Researcher: The target is a DUF4406 domain-containing protein from Actinomycetes.

Target sequence: MATRHLDHPLLDLTERPVVYICSPYSGDIAGNIRLARSFSAVAVSRGTVPLAPHLVFPQFMDDEDPLDRELAMLMNKILLERCDEIWVYQPTVSAGMKQEIQWAHSRGMVVRFFDIDFTEVTR

Starting minibinder sequence: LSREELEAGAEEFRRELIERYDEAARRLEEAGEPEAPEEILARVADSVMEDKPLAAAGAQLYFVLYRR

The predicted pose of the binder on its target:
Amino acid sequence: MATRHLDHPLLDLTERPVVYICSPYSGDIAGNIRLARSFSAVAVSRGTVPLAPHLVFPQFMDDEDPLDRELAMLMNKILLERCDEIWVYQPTVSAGMKQEIQWAHSRGMVVRFFDIDFTEVTR
Amino acid sequence: LSREELEAGAEEFRRELIERYDEAARRLEEAGEPEAPEEILARVADSVMEDKPLAAAGAQLYFVLYRR
């Protein structure tokens, strides 16, 4: 119906916080991509704009090319610095994720931790 | 990727979300099994991200790079 057109209330993203999705990638890559997708979908439903590098860069870069991996890490830092919050998948925190959390702290970003069910854990 | 390509991806992603959300909400209402809008949106967003990964990537990059 017309009331669900261009200004759909659940999809007006103009004033929503942008959140960096911090989750594992290496190891079970396919499973970790599904994890990142599910975490991002929860973020959308919570009124945010998620940025999940694991859903973006592998579509454009060769994970087996060391130069592409190095470029992706640099781009991750640049994009993280433009986000308002970092949302961390707490059950698995890799060395790369610890680096991202440290970058977020140095930027004064809001840091939130989520459990296996994507429910925020208060700490 | 150019700004225009990212914007097109963002528009496709938004369009897919709206279409799938409205269809899901309509079917649930007709079945007498309404769900909270947030639950419908999470399921729909997951499906669009799976089915249209380039549009989803475009939306994420567009909002981070050009809408802020």
């Amino acid at each position: 119906m017309a009331t669900r057109h261009l200004d759909h209330p659940l999809l007006d993203l103009t004033e929503r916080p942008v959140v960096y999705i911090c989750s594992p990638y290496s190891g079970d890559i396919a499973g970790n991509i599904r994890l990142a997708r599910s975490f991002s979908a929860v973020a959308v439903s919570r009124g945010t704009v998620p940025l999940a590098p694991h859903l973006v860069f592998p579509q454009f870069m060769d994970d087996e090319d060391p130069l592409d991996r190095e470029l992706a890490m640099l781009m991750n830092k640049i994009l993280l610095e433009r986000c308002d919050e970092i949302w961390v998948y707490q059950p698995t925190v890799s060395a790369g994720m610890k680096q991202e959390i440290q970058w977020a702290h140095s930027r004064g970003m809001v840091v939130r931790f989520f459990d296996i069910d994507f429910t925020e854990v208060t700490r | 990727l150019s700004r225009e390509e990212l914007e097109a991806g963002a528009e496709e992603f938004r369009r897919e979300l709206i279409e799938r959300y409205d269809e899901a909400a309509r079917r649930l209402e007709e079945a007498g099994e309404p769900e909270a809008p947030e639950e419908i949106l999470a399921r729909v967003a997951d499906s669009v991200m799976e089915d249209k990964p380039l549009a989803a990537a475009g939306a994420q990059l567009y909002f981070v790079l050009y809408r802020r």

Modeller: All structures and binding effects discussed here are inferred by computation, not observed.

Researcher: The first mutant is Leu17Asn, in the binder's first helix, where the leucine rests against target Leu11. What happens?

Modeller: Predicted affinity is lower than for the starting design, which remains the incumbent. The mutant cannot be placed reliably on the target, but a polar amide is probably a poor partner for that leucine.

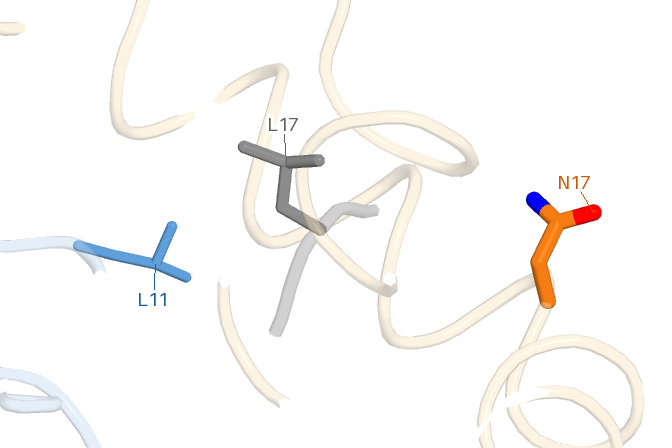
Leu17Asn is overlaid on the earlier design's pose, with the old side chain gray, the new one orange and target Leu11 blue. Here and below, any dashes link polar atoms that lie close in one sampled model; the text counts only contacts that most of the models share.

Researcher: What about Leu54Gly with Val64Pro, in the third helix? Leu54 touches target Gln59 and Phe60, and Val64 touches target Leu51 and Arg82. They also make backbone hydrogen bonds to Gln59 and Arg82, respectively.

Modeller: This is expected to be a weaker binder, and its position is uncertain. Glycine removes a hydrophobic side chain, and both glycine and proline tend to disrupt helices, so either could be responsible.

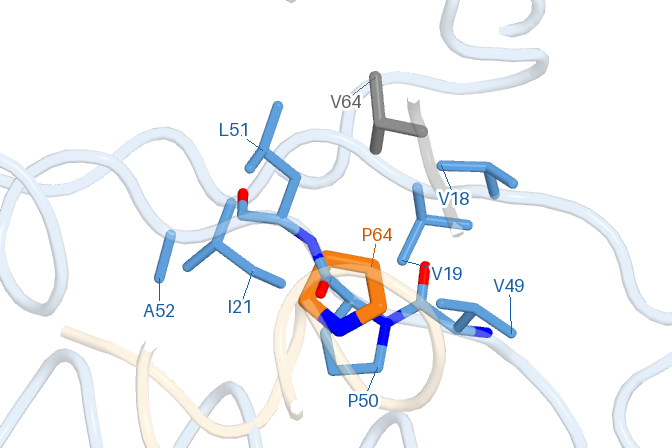
Val64Pro is superimposed on the earlier pose, near target Val49, Pro50 and Leu51.

Researcher: In the second helix, binder Asp46 contacts target Ala41, forms a salt bridge with Arg37 and hydrogen-bonds to Ser38. How does Asp46Glu fare?

Modeller: It brings a predicted gain and becomes the incumbent. Glu46 keeps the hydrogen bond and lies against all three target residues, although the salt bridge is no longer seen. The extra methylene may let it fit more closely along the target helix.

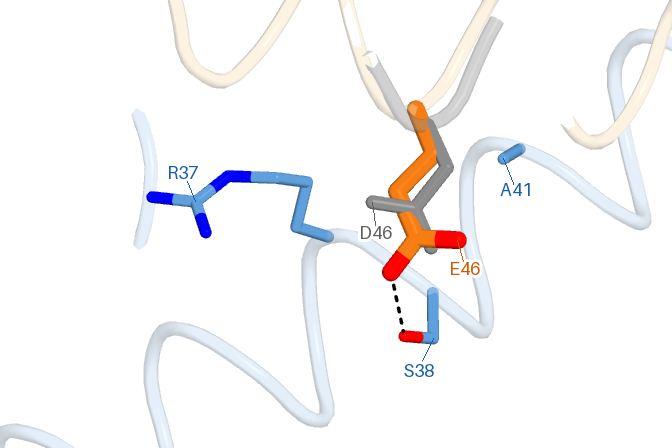
Asp46Glu is shown with target Arg37, Ser38 and Ala41.

Researcher: And Val64Gln, changing only the valine beside target Leu51 and Arg82?

Modeller: Predicted affinity is far lower, with no dependable binding arrangement. The spot next to Leu51 likely suits a compact hydrophobic group better than a longer, polar one.

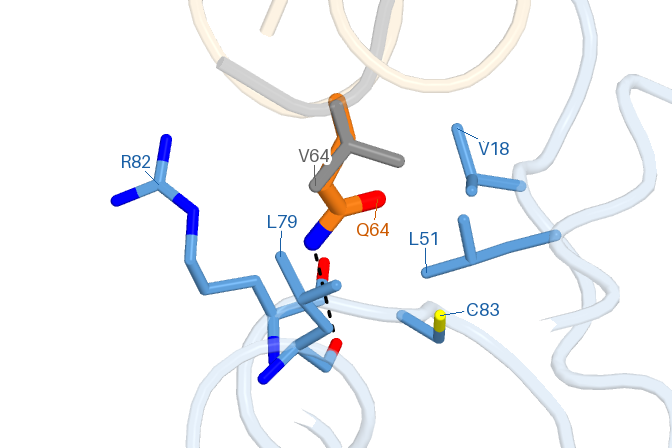
Val64Gln appears among target Leu51, Leu79 and Arg82.

Researcher: Next is Glu29Asp with Leu65Arg. Glu29, in the first helix, grazes target Ala2, while Leu65, in the third, just reaches target Leu79 and Arg82.

Modeller: The pair is predicted to impair binding. No trustworthy complex emerges, and such faint original contacts explain little. A new positive charge near target Arg82 might be unfavorable, but its effect is not isolated.

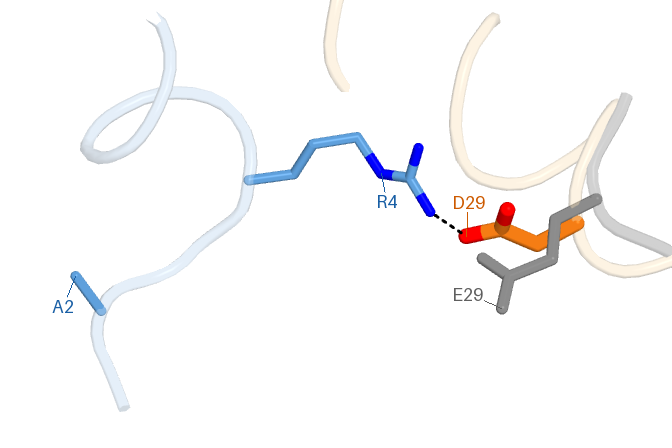
Glu29Asp is drawn with target Ala2 and Arg4.

Researcher: What of Ala42Thr with Met49His, in the second helix? Ala42 brushes target Ala41 and Ser45, and Met49 lies against target Arg37 and Ser40.

Modeller: There is a large predicted loss, and the placement is unresolved. Histidine may be too polar to replace methionine, or the branched threonine may suit the helix less well than alanine.

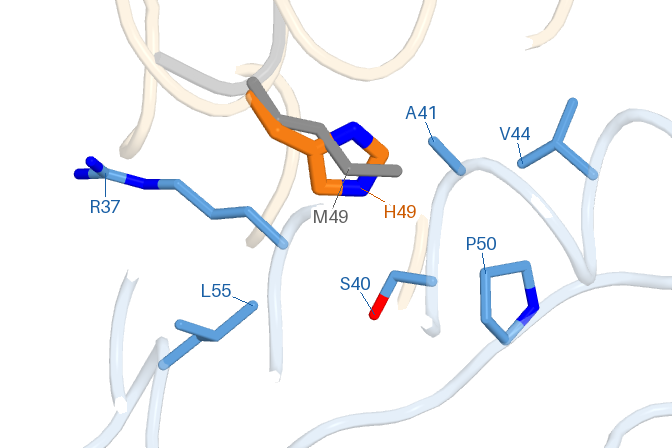
Met49His is shown near target Arg37, Ser40 and Val44.

Researcher: Glu29Asp, at the light contact with target Ala2, now comes with Arg67Phe. Binder Arg67 touches target Val18 and hydrogen-bonds to the backbone of target Arg16.

Modeller: Together they are predicted to be harmful, leaving no clear docking position. A phenylalanine side chain cannot make that hydrogen bond, which may matter, though Asp29 could also contribute.

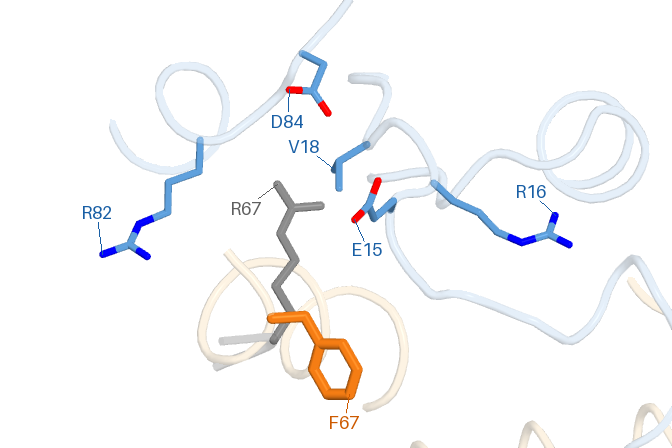
Arg67Phe appears beside target Arg16 and Val18.

Researcher: Gln60, in the binder's third helix, sits against target Pro50 and Leu51 and hydrogen-bonds to the backbone of target Ala52. What does Gln60Val do?

Modeller: The mutant is expected to be a much weaker binder, and its contacts cannot be assigned. Valine is short and branches near the backbone, so it probably cannot reach into the space glutamine fills. It also lacks the hydrogen-bonding amide.

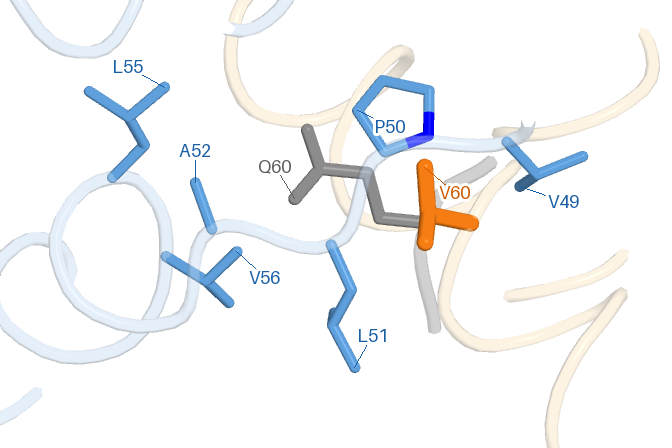
Gln60Val is drawn with target Pro50, Leu51 and Ala52.

Researcher: How about Glu50Thr with Phe63Leu? Binder Glu50 meets target Arg37, and binder Phe63 meets target Val49.

Modeller: The result is a predicted loss, without a reliable bound structure. Threonine removes a negative charge beside the arginine, and leucine offers less hydrophobic surface than phenylalanine. Either might account for it.

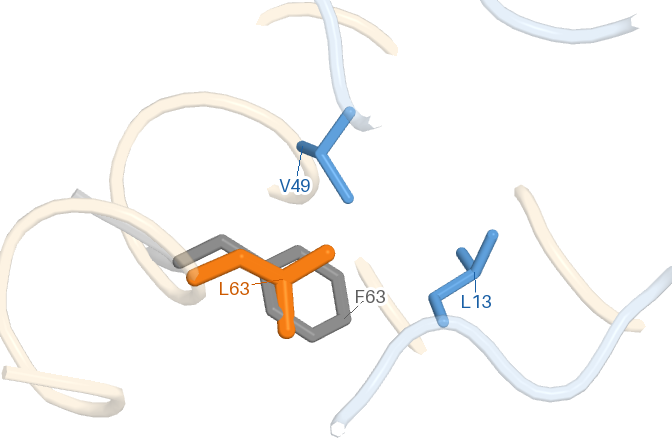
Phe63Leu is shown beside target Leu13 and Val49.

Researcher: Take Leu1Phe with Pro53Phe. The binder's terminal Leu1 touches target Phe60, and Pro53, in the third helix, makes a backbone hydrogen bond to target Gln59.

Modeller: This is predicted to impair binding severely, and no placement is convincing. Proline may shape the start of that helix so its backbone meets Gln59, although the ring at position 1 could also fit poorly.

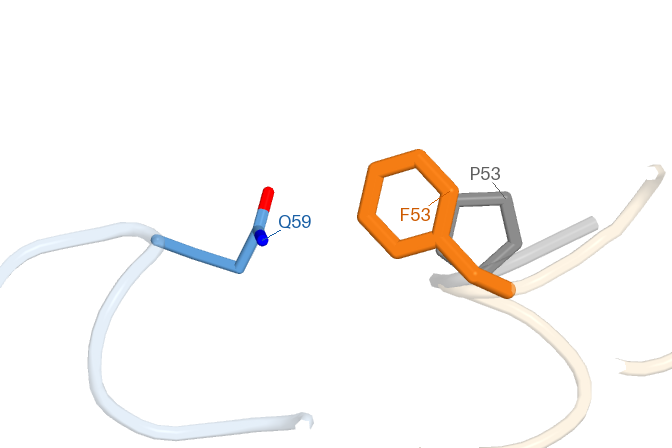
Pro53Phe appears with target Gln59.

Researcher: What about Arg14Gln with Met49Phe? Arg14, in the first helix, skims target Leu10, while Met49 contacts target Arg37 and Ser40.

Modeller: Predicted affinity is much higher, and both substitutions join Glu46 in the incumbent. Gln14 hydrogen-bonds to the backbone of target Leu11. Phe49 keeps the methionine's partners and adds target Ala41, Val44 and Leu55, while binder Arg67 gains contact with target Thr14. The hydrogen bond and broader hydrophobic packing are both plausible causes, and cannot be separated here.

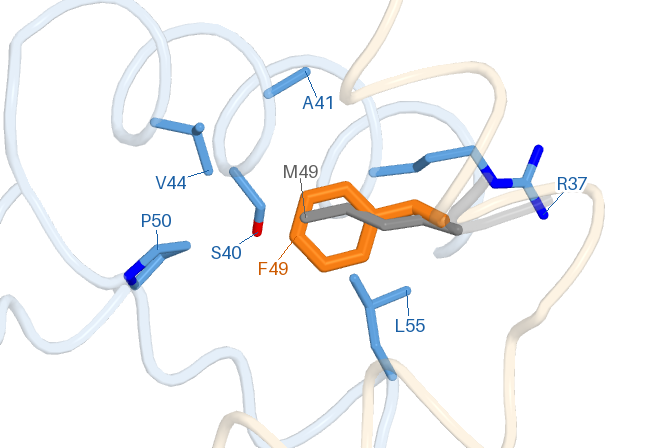
Met49Phe is shown among target Arg37, Ser40, Ala41, Val44 and Leu55.

Researcher: On that design, what do Leu1Tyr and Pro53Ile do? Leu1 still touches target Phe60, and Pro53 retains its backbone bond to target Gln59.

Modeller: They give a large predicted loss, with the binding geometry undetermined. Both mutants at this pair of positions fare similarly, suggesting that the proline, the leucine or both are hard to replace.

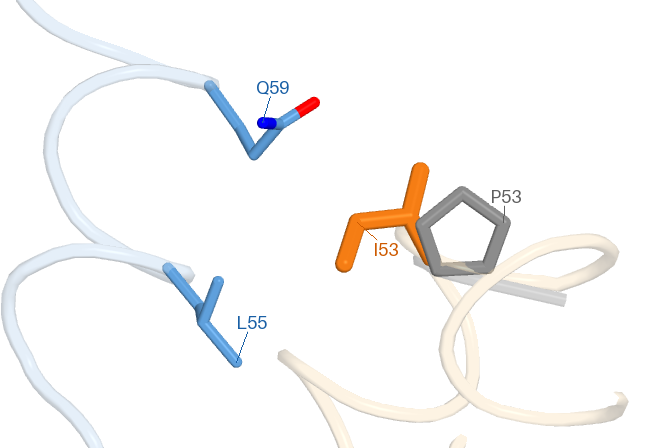
Pro53Ile is drawn near target Leu55 and Gln59.

Researcher: Then comes Ala42Asp with Glu50Lys. Ala42 lightly touches target Ala41 and Ser45, and Glu50 rests against target Arg37.

Modeller: This combination is predicted to be very harmful. Asp42 meets target Val42, and Lys50 stays against Arg37. Binder Phe49 loses target Leu55, and binder Val64 loses a contact with target Leu79. A carboxylate against a hydrophobic residue and two neighboring positive charges could each unsettle the interface.

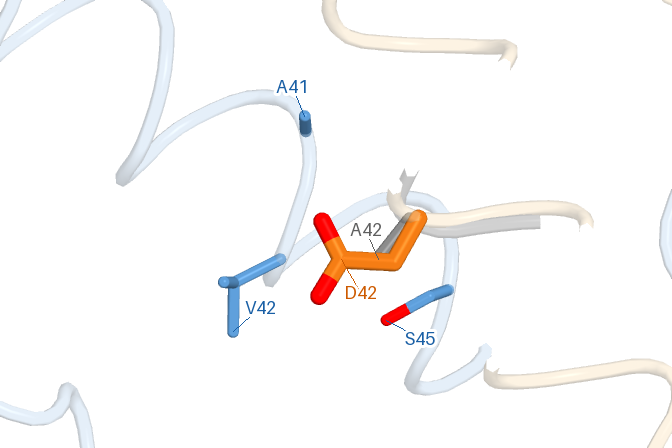
Ala42Asp appears beside target Ala41, Val42 and Ser45.

Researcher: What happens with Phe49Met and Gln60Met? Phe49 contacts target Arg37, Ser40, Ala41, Val44 and Leu55. Gln60 touches target Pro50, Leu51 and Val56, and bonds to the Ala52 backbone.

Modeller: This is expected to be a stronger binder, and it becomes the incumbent. Met49 gives up target Val44 and Leu55, while Met60 lies against target Pro50, Leu51, Ala52, Leu55 and Val56. Binder Phe63 gains target Thr14, and binder Tyr21 loses target His8. A flexible hydrophobic chain at position 60 may outweigh the lost hydrogen bond and take over Leu55 from position 49, though neither substitution is tested alone.

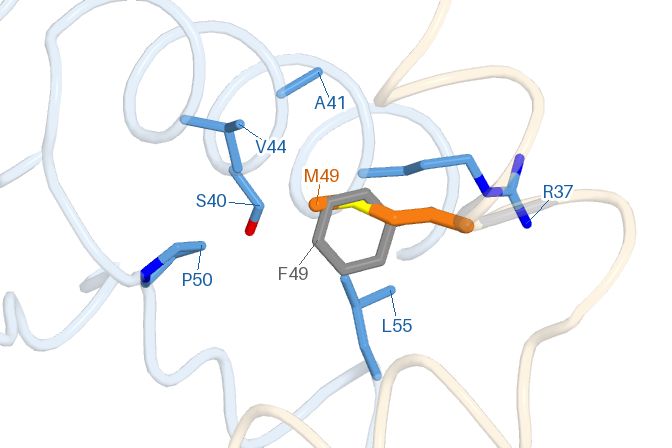
Phe49Met is shown with target Arg37, Ser40, Ala41, Val44 and Leu55.

Researcher: And Glu38Tyr with Met60Phe? Glu38, in the second helix, grazes target Ser45, and Met60 occupies the target patch around Pro50 and Leu55.

Modeller: Predicted affinity is far lower. Tyr38 still makes only a glancing contact. Phe60 touches target Val44, Val49 and Pro50, leaving the rest of the methionine's patch, and binder Phe63 and Arg67 both lose target Thr14. The rigid ring may not fit where methionine does, though a contribution from Tyr38 remains possible.

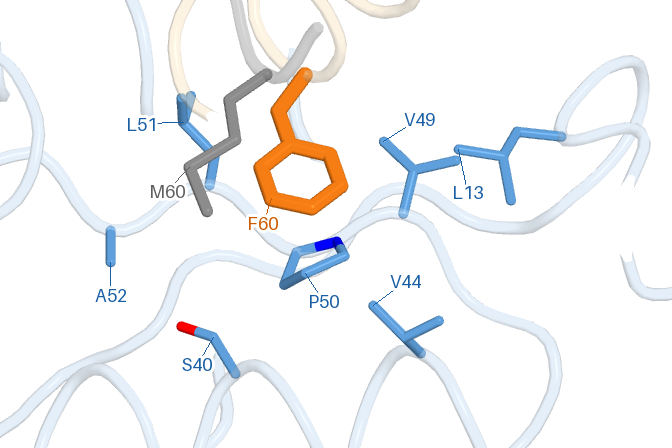
Met60Phe is drawn among target Val44, Val49, Pro50 and Leu51.

Researcher: Glu50Ala with Met60Ile changes the residues facing target Arg37 and that same patch, respectively. How does it compare?

Modeller: It is expected to be a much weaker binder than the incumbent, and it has no well-defined position. Isoleucine branches near the backbone, as valine does, so it may share the same difficulty at position 60. Removing the charge beside Arg37 could matter too.

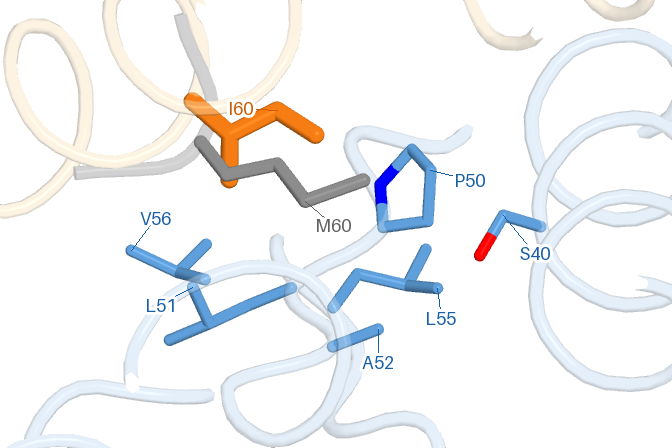
Met60Ile appears with target Pro50, Leu51, Ala52, Leu55 and Val56.

Researcher: What does Phe63Leu do alone? The ring now touches target Leu13, Thr14 and Val49.

Modeller: It is predicted to impair binding. Leu63 keeps Leu13 and Val49 but loses Thr14. Binder Tyr21 and Leu65 gain target His8 and Arg82, respectively, while binder Val64 loses target Leu79. The larger ring probably spans this surface better.

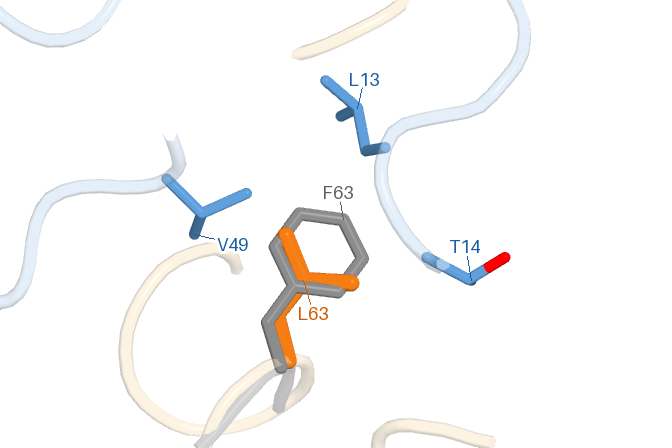
Phe63Leu is shown against target Leu13, Thr14 and Val49.

Researcher: Which design is best overall?

Modeller: The incumbent carrying Arg14Gln, Asp46Glu and Gln60Met, with position 49 back to methionine. Its predicted affinity is much higher than the starting design's, and its interface is modelled with confidence.

Final sequence: LSREELEAGAEEFQRELIERYDEAARRLEEAGEPEAPEEILARVAESVMEDKPLAAAGAMLYFVLYRR

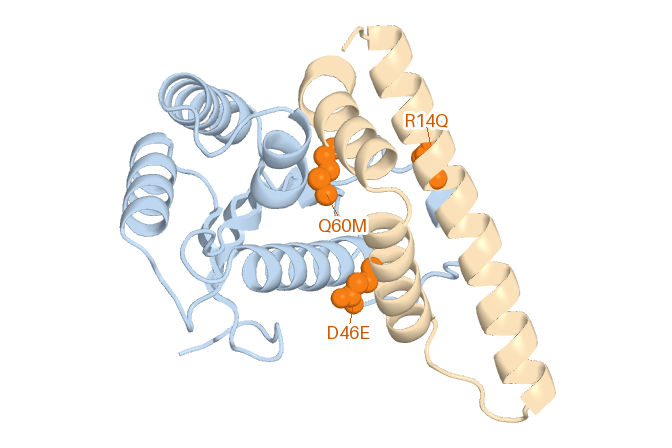
The final complex shows the target in pale blue and the binder in pale orange, with side chains that differ from the start as orange spheres.

Researcher: What does this target want from a binder?

Modeller: The predictions favor a largely hydrophobic interface carried by the binder's second and third helices. Position 60 suits a long, unbranched chain, with methionine reaching target Leu51, Leu55 and Val56. Position 63 prefers phenylalanine to leucine, and position 64 prefers compact valine to glutamine.

Near target Arg37, they favor glutamate over aspartate at binder position 46. Paired substitutions give less certain support for glutamate at 50, methionine or phenylalanine at 49, and keeping Leu1, Pro53 and Leu54. The same caution applies to binder Gln14, which in the final model touches target Leu13 without its earlier hydrogen bond.

They argue against polar replacements for binder Leu17 and Val64, and against valine at 60. More tentatively, they discourage isoleucine or phenylalanine at 60, helix breakers in the third helix, an acid at 42, and new positive charges beside the target's arginines.